# Minibinder substitutions against a protein-tyrosine-phosphatase

The target is a protein-tyrosine-phosphatase from Pseudomonadota.

Target sequence: MRAYRPDGPAILFLCLGNICRSPLAEAAARVAFANAGISATLDSAGTGDWHVGRPPDRRAQAEARRRGTDISDLRGRQLAAEDFYRFDLILAADANNLREARALAPSDATARLRLMLDLVPGRRGESVTDPYYGADDGFAETWADVSAVAAALVAERSSG

Starting binder sequence: SEEREELRRLKEELLDLLRRGASDEEVMEALRRFMELYKKFSWEDEAMDHFEEVNKEMRRRFGEEEAARRMSRFPPP

All structures and binding effects described here are computed predictions, and none has been measured.

## 1. Proline in place of Phe51

The binder's Phe51, in helix 3, lies against target Tyr132 and Tyr133. With proline here, the modelled interface deteriorates sharply. No reliable bound arrangement emerges, probably because proline both removes the aromatic ring and disrupts the helix.

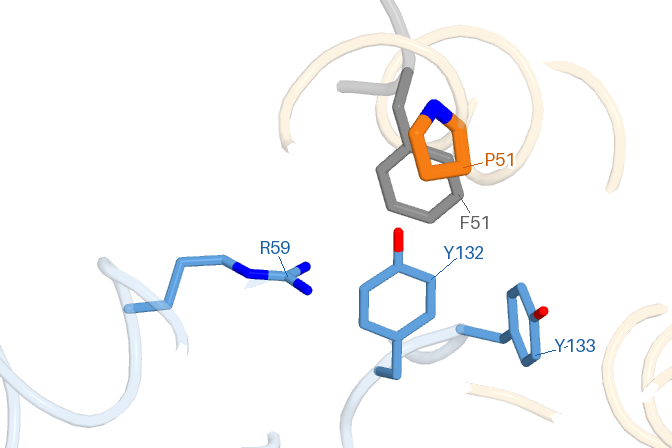
Proline in place of Phe51, with the old side chain gray, the new one orange, and target Arg59, Tyr132 and Tyr133 blue. Dashes in these pictures mark polar contacts in a single prediction; the discussion ignores those that don't recur across predictions.

## 2. Arginine in place of Pro76

Pro76, in the binder's C-terminal loop, touches target Leu16. Arginine leaves the modelled interface about level and is not adopted. It reaches target Leu16, Tyr132 and Tyr133 and forms a salt bridge with Asp130, but its approach to the positively charged target Arg21 may cancel that benefit.

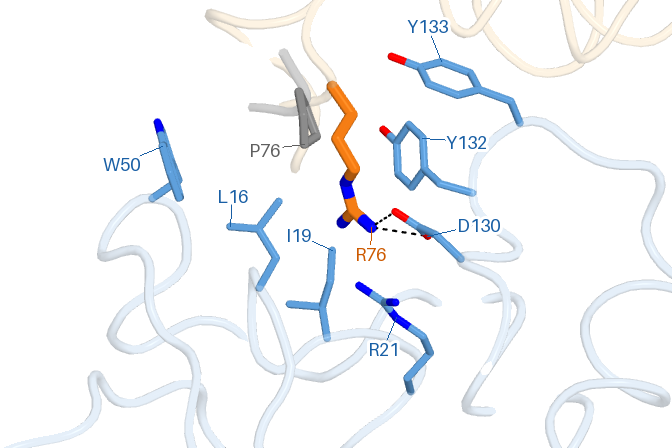
Arginine in place of Pro76, with target Leu16, Arg21, Asp130, Tyr132 and Tyr133.

## 3. Tyrosine in place of Pro75

In the same binder loop, Pro75 only grazes target Tyr133. The modelled interface improves with tyrosine, and this variant becomes the parent sequence. Tyr75 hydrogen-bonds to target His51, rests against His51 and Tyr132, and makes a backbone hydrogen bond to Tyr133. The gain plausibly comes from a large ring with a polar tip bridging two target loops, although hydrogen bonds elsewhere also rearrange.

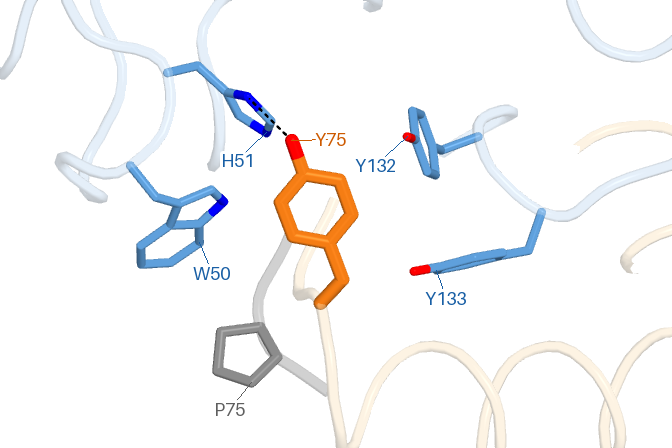
Tyrosine in place of Pro75, with the old binder laid onto the new pose beside target Trp50, His51, Tyr132 and Tyr133.

## 4. Aspartate in place of Glu52

Glu52, in binder helix 3, forms a salt bridge with target Arg58. When it is shortened to aspartate, the modelled interface deteriorates greatly. The bridge survives, but hydrogen bonds disappear between binder Tyr38 and target Tyr132, and between binder Glu64 and the backbone of target Ala135. Reaching the arginine with a shorter side chain may shift the binder, and aspartate is also less suited to a helix.

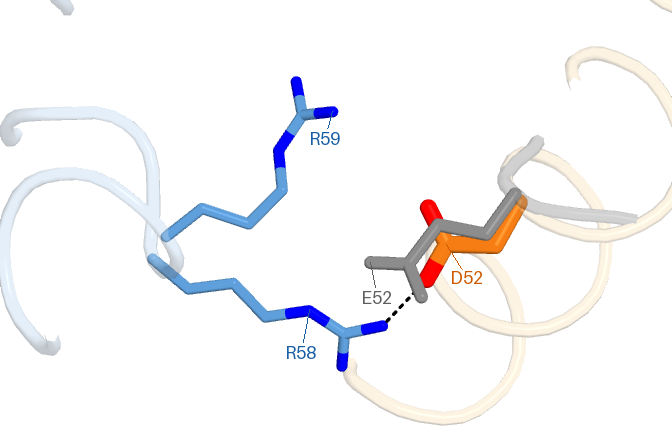
Aspartate in place of Glu52, with target Arg58 and Arg59.

## 5. Threonine in place of Asp45

Early in helix 3, the binder's Asp45 holds target Arg58 through a salt bridge and a backbone hydrogen bond. Threonine brings a large deterioration in the modelled interface. It hardly reaches the arginine, which suggests that the charged pairing is an important anchor.

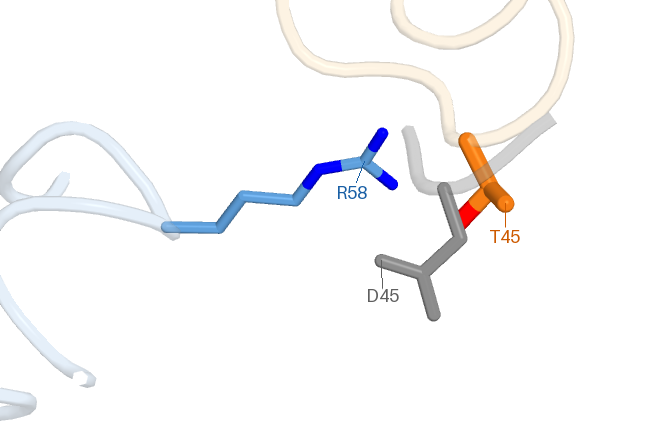
Threonine in place of Asp45, with target Arg58.

## 6. Glutamate in place of Arg59

The binder's Arg59, in helix 3, lies along target Gly134 and Ala135 and hydrogen-bonds to the Gly134 backbone. On reversing its charge, the modelled interface deteriorates severely. The binder cannot be placed with confidence, so contacts offer no explanation. Repulsion from Asp136 and Asp137, just along the target chain, is one possibility.

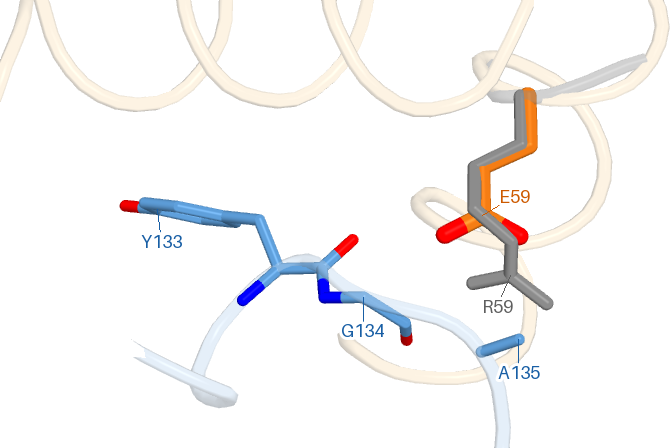
Glutamate in place of binder Arg59, with the variant laid onto the earlier design's pose beside target Tyr133, Gly134 and Ala135.

## 7. Leucine in place of Glu52

This substitution exchanges binder Glu52, a salt-bridge partner of target Arg58, for a nonpolar residue. The modelled interface improves, and Leu52 joins Tyr75 in the parent sequence. Leucine settles against target Arg59, while the hydrogen bond to the target's Gly134 backbone passes from binder Arg59 to binder Asn55. A helix-favoring residue that can cover the hydrocarbon stem of an arginine seems more useful here than another acid.

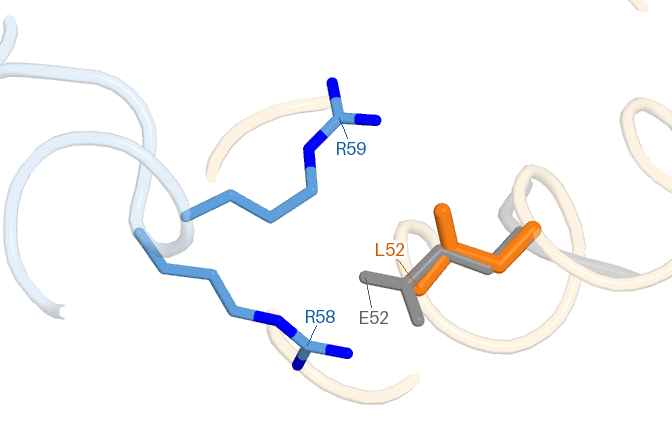
Leucine in place of Glu52, with target Arg58 and Arg59.

## 8. Aspartate in place of Glu64

Glu64, in binder helix 4, only brushes target Ala135 in the current parent sequence. With aspartate the modelled interface is essentially unchanged, and glutamate stays. The shorter acid has no lasting contact with the target, but there is apparently little to lose.

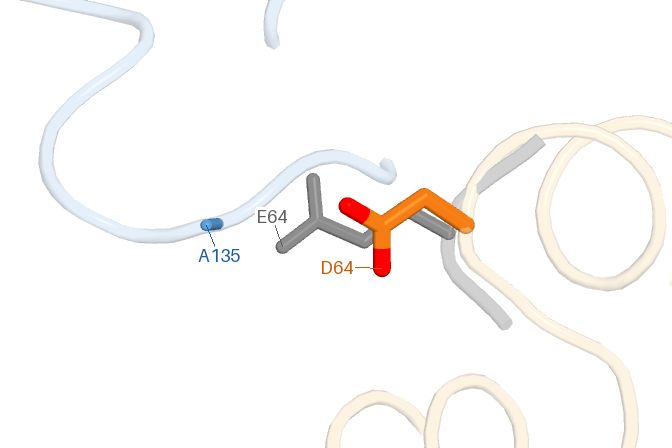
Aspartate in place of Glu64, with target Ala135.

## 9. Valine in place of Phe51

Valine keeps binder position 51 nonpolar while replacing the ring that meets target Tyr132 and Tyr133. The modelled interface deteriorates. Val51 makes no stable target contact, binder Ser72 leaves target Tyr133, and binder Asn55 and Tyr75 lose hydrogen bonds to target Gly134 and His51, respectively. Valine is probably too short to support this cluster.

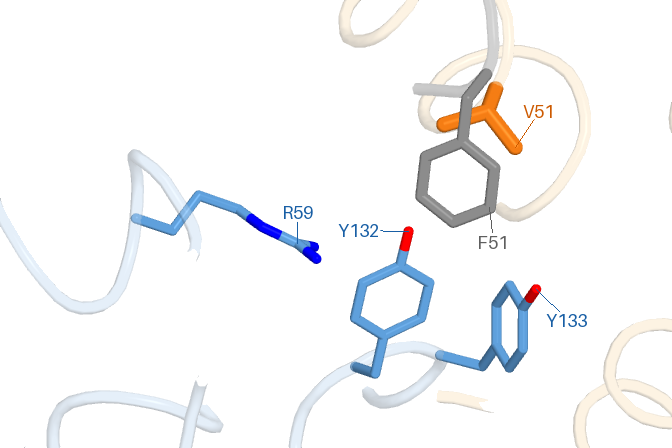
Valine in place of Phe51, with target Arg59, Tyr132 and Tyr133.

## 10. Leucine in place of Arg59

Binder Arg59 now rests on target Gly134 and Ala135 without a hydrogen bond. The modelled interface holds steady with leucine, so the parent sequence is retained. Leu59 still touches Ala135. Taken with the glutamate variant, this suggests that the position can do without a positive charge but tolerates a negative one poorly.

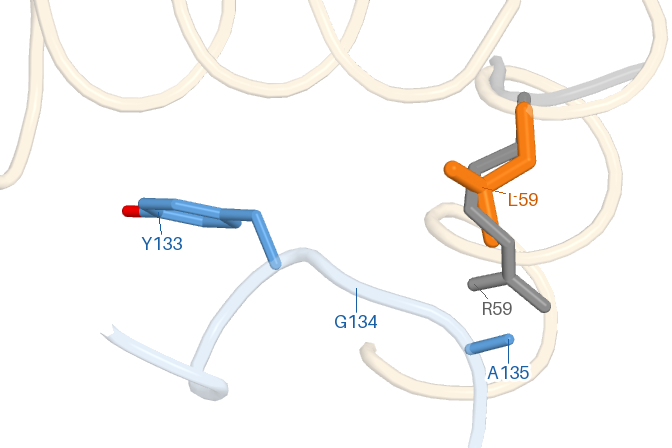
Leucine in place of binder Arg59, with target Tyr133, Gly134 and Ala135.

## 11. Isoleucine in place of Val27

Val27, in binder helix 2, has no persistent contact with the target. Isoleucine makes no appreciable difference to the modelled interface and is not carried forward. It too stays clear of the target, which likely explains why this conservative substitution is neutral.

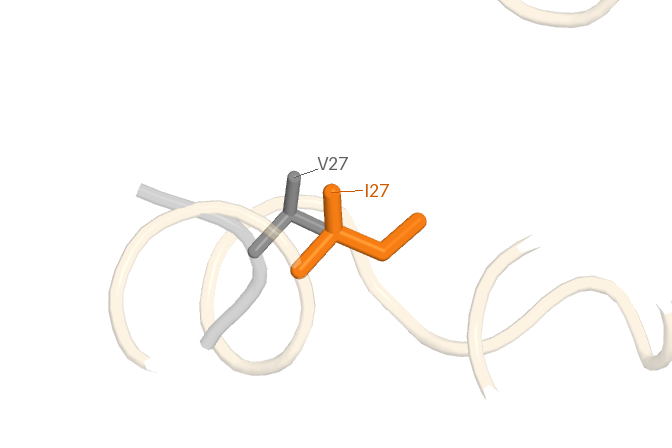
Isoleucine in place of Val27, with no target residue close enough to be drawn.

## 12. Serine in place of Asn55

From helix 3, binder Asn55 touches target Tyr133 and hydrogen-bonds to the backbones of Tyr133 and Gly134. The modelled interface deteriorates with serine. Only the bond to Tyr133 remains at this position, although binder Arg59 picks up a bond to Gly134. The longer amide appears to span this target loop in a way that a small hydroxyl cannot.

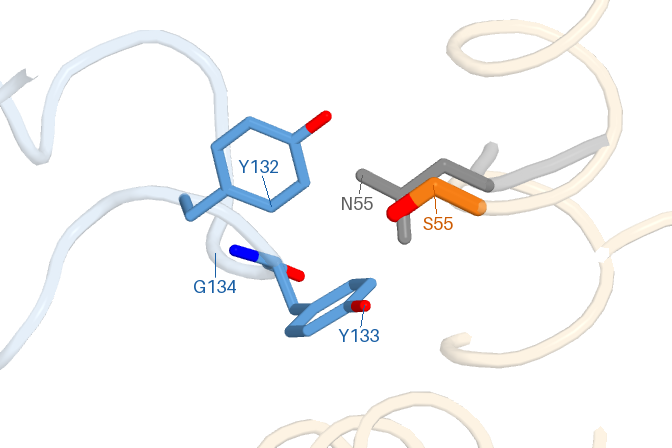
Serine in place of Asn55, with target Tyr132, Tyr133 and Gly134.

## 13. Glycine in place of Asp49

Binder Asp49, a helical turn beyond Asp45, also forms a salt bridge with target Arg58. Once its side chain is removed, the modelled interface deteriorates. Gly49 has no steady hold on the target, and new backbone hydrogen bonds, including one from binder Trp43 to target Arg58, do not compensate. Both the missing charge and glycine's tendency to loosen helices may contribute.

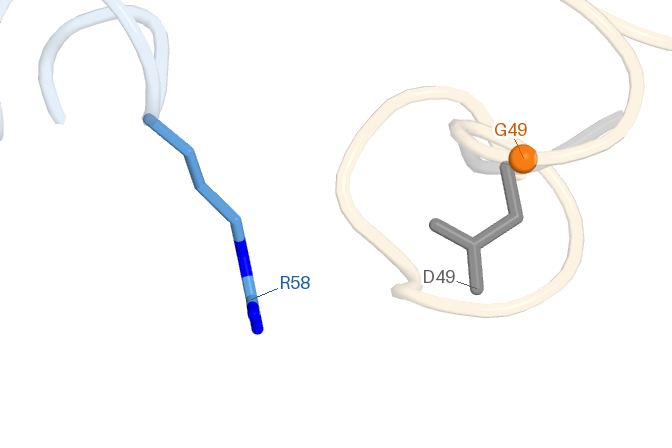
Glycine in place of Asp49, with target Arg58.

## 14. Arginine in place of Pro76

In the parent sequence carrying Tyr75 and Leu52, binder Pro76 leans on target Trp50. With arginine, the modelled interface improves, and the variant becomes the new parent sequence. Arg76 makes a backbone hydrogen bond to Trp50, and binder Pro77 gains contact with target His51.

Neither the salt bridge to target Asp130 nor the approach to target Arg21 from variant 2 recurs. The benefit may therefore come from freeing the backbone of proline's constraint, in a loop now held by Tyr75, more than from the added charge.

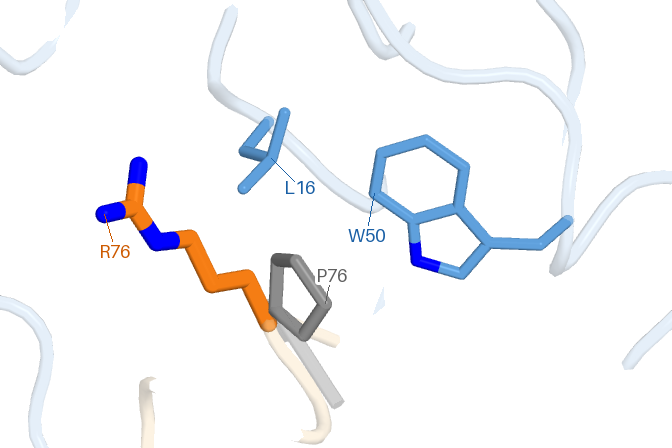
Arginine in place of Pro76, with target Leu16 and Trp50.

## 15. Aspartate in place of Glu64

Binder Glu64 now hydrogen-bonds to the backbone of target Ala135. Aspartate leaves the modelled interface much as it is, and the parent sequence stands. Asp64 has no stable target contact, so that hydrogen bond seems to contribute little.

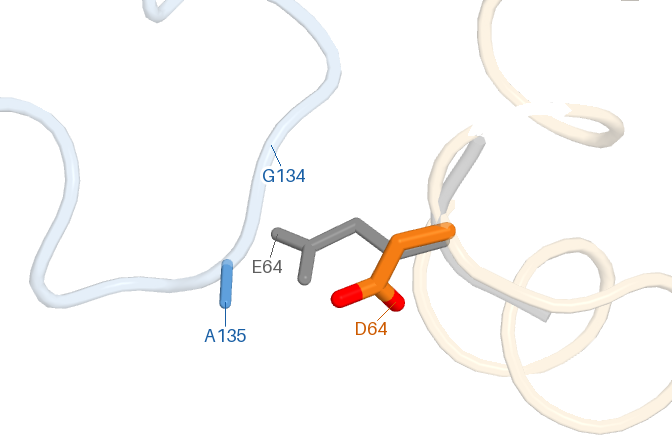
Aspartate in place of Glu64, with target Gly134 and Ala135.

## 16. Valine in place of Phe51

With Arg76 in the binder, Phe51 still sits against target Tyr132 and Tyr133. Here the modelled interface deteriorates steeply with valine. Val51 fails to engage the target, and binder Ser72 and Tyr75 lose their packing against Tyr133 and Tyr132, respectively. Binder Met48 meets target Tyr132 and binder Tyr75 meets target Trp50, but these contacts apparently cannot replace the phenyl ring.

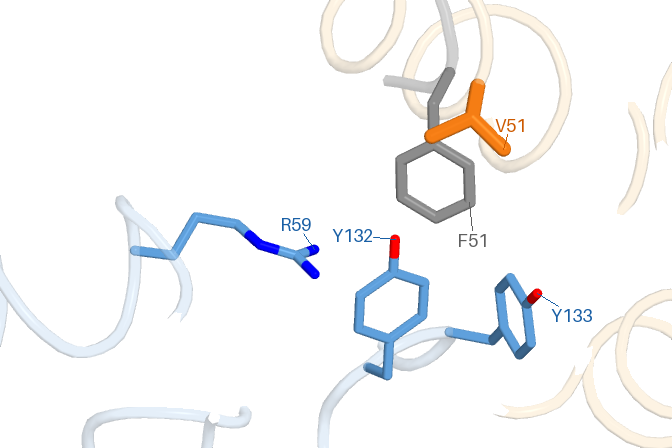
Valine in place of Phe51, with target Arg59, Tyr132 and Tyr133.

## 17. Lysine in place of Leu52

Binder Leu52 lies against target Arg59. A large deterioration of the modelled interface follows the change to lysine. Lys52 only skims target Arg59 and Asp136, and binder Asp45 loses its backbone hydrogen bond to target Arg58. The likely causes are lost nonpolar packing and a positive charge beside the target's arginines.

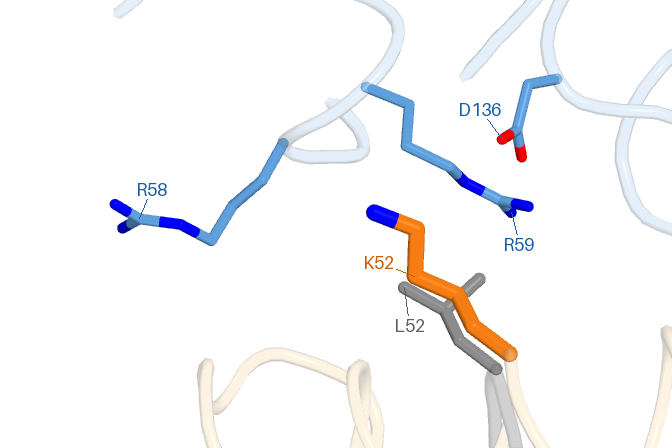
Lysine in place of Leu52, with target Arg58, Arg59 and Asp136.

## The resulting design

The best design overall has tyrosine in place of Pro75, leucine in place of Glu52 and arginine in place of Pro76. Its modelled interface improves greatly on that of the starting binder and is predicted with confidence.

Final binder sequence: SEEREELRRLKEELLDLLRRGASDEEVMEALRRFMELYKKFSWEDEAMDHFLEVNKEMRRRFGEEEAARRMSRFYRP

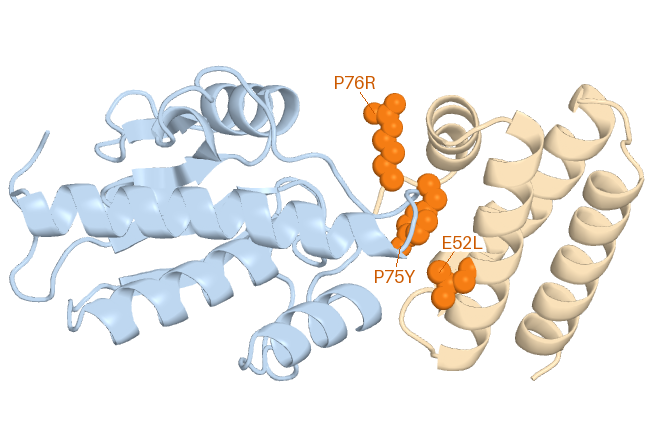
The whole final complex, with the target pale blue, the binder pale orange, and side chains that differ from the start as orange spheres.

## What this target wants from a binder

Around target Tyr132 and Tyr133, the predictions favor aromatic packing supported by hydrogen bonds. On the binder, this means a phenyl ring at position 51, an asparagine at 55 to engage the target backbone, and a tyrosine at 75 that also reaches target His51. Binder Met35, Tyr38, Met71, Ser72 and Pro77 line the same patch, though no substitution tests them. Arginine is preferred to proline at binder position 76 once Tyr75 and Leu52 are present.

Around target Arg58 and Arg59, the predictions favor aspartates at binder positions 45 and 49 for salt bridges, with a nonpolar leucine at 52. Binder position 59 accepts arginine or leucine, and positions 27 and 64 tolerate the conservative substitutions tried.

For predicted binding, the binder substitutions to avoid are proline or valine at 51, serine at 55, threonine at 45, glycine at 49, aspartate or lysine at 52, and glutamate at 59.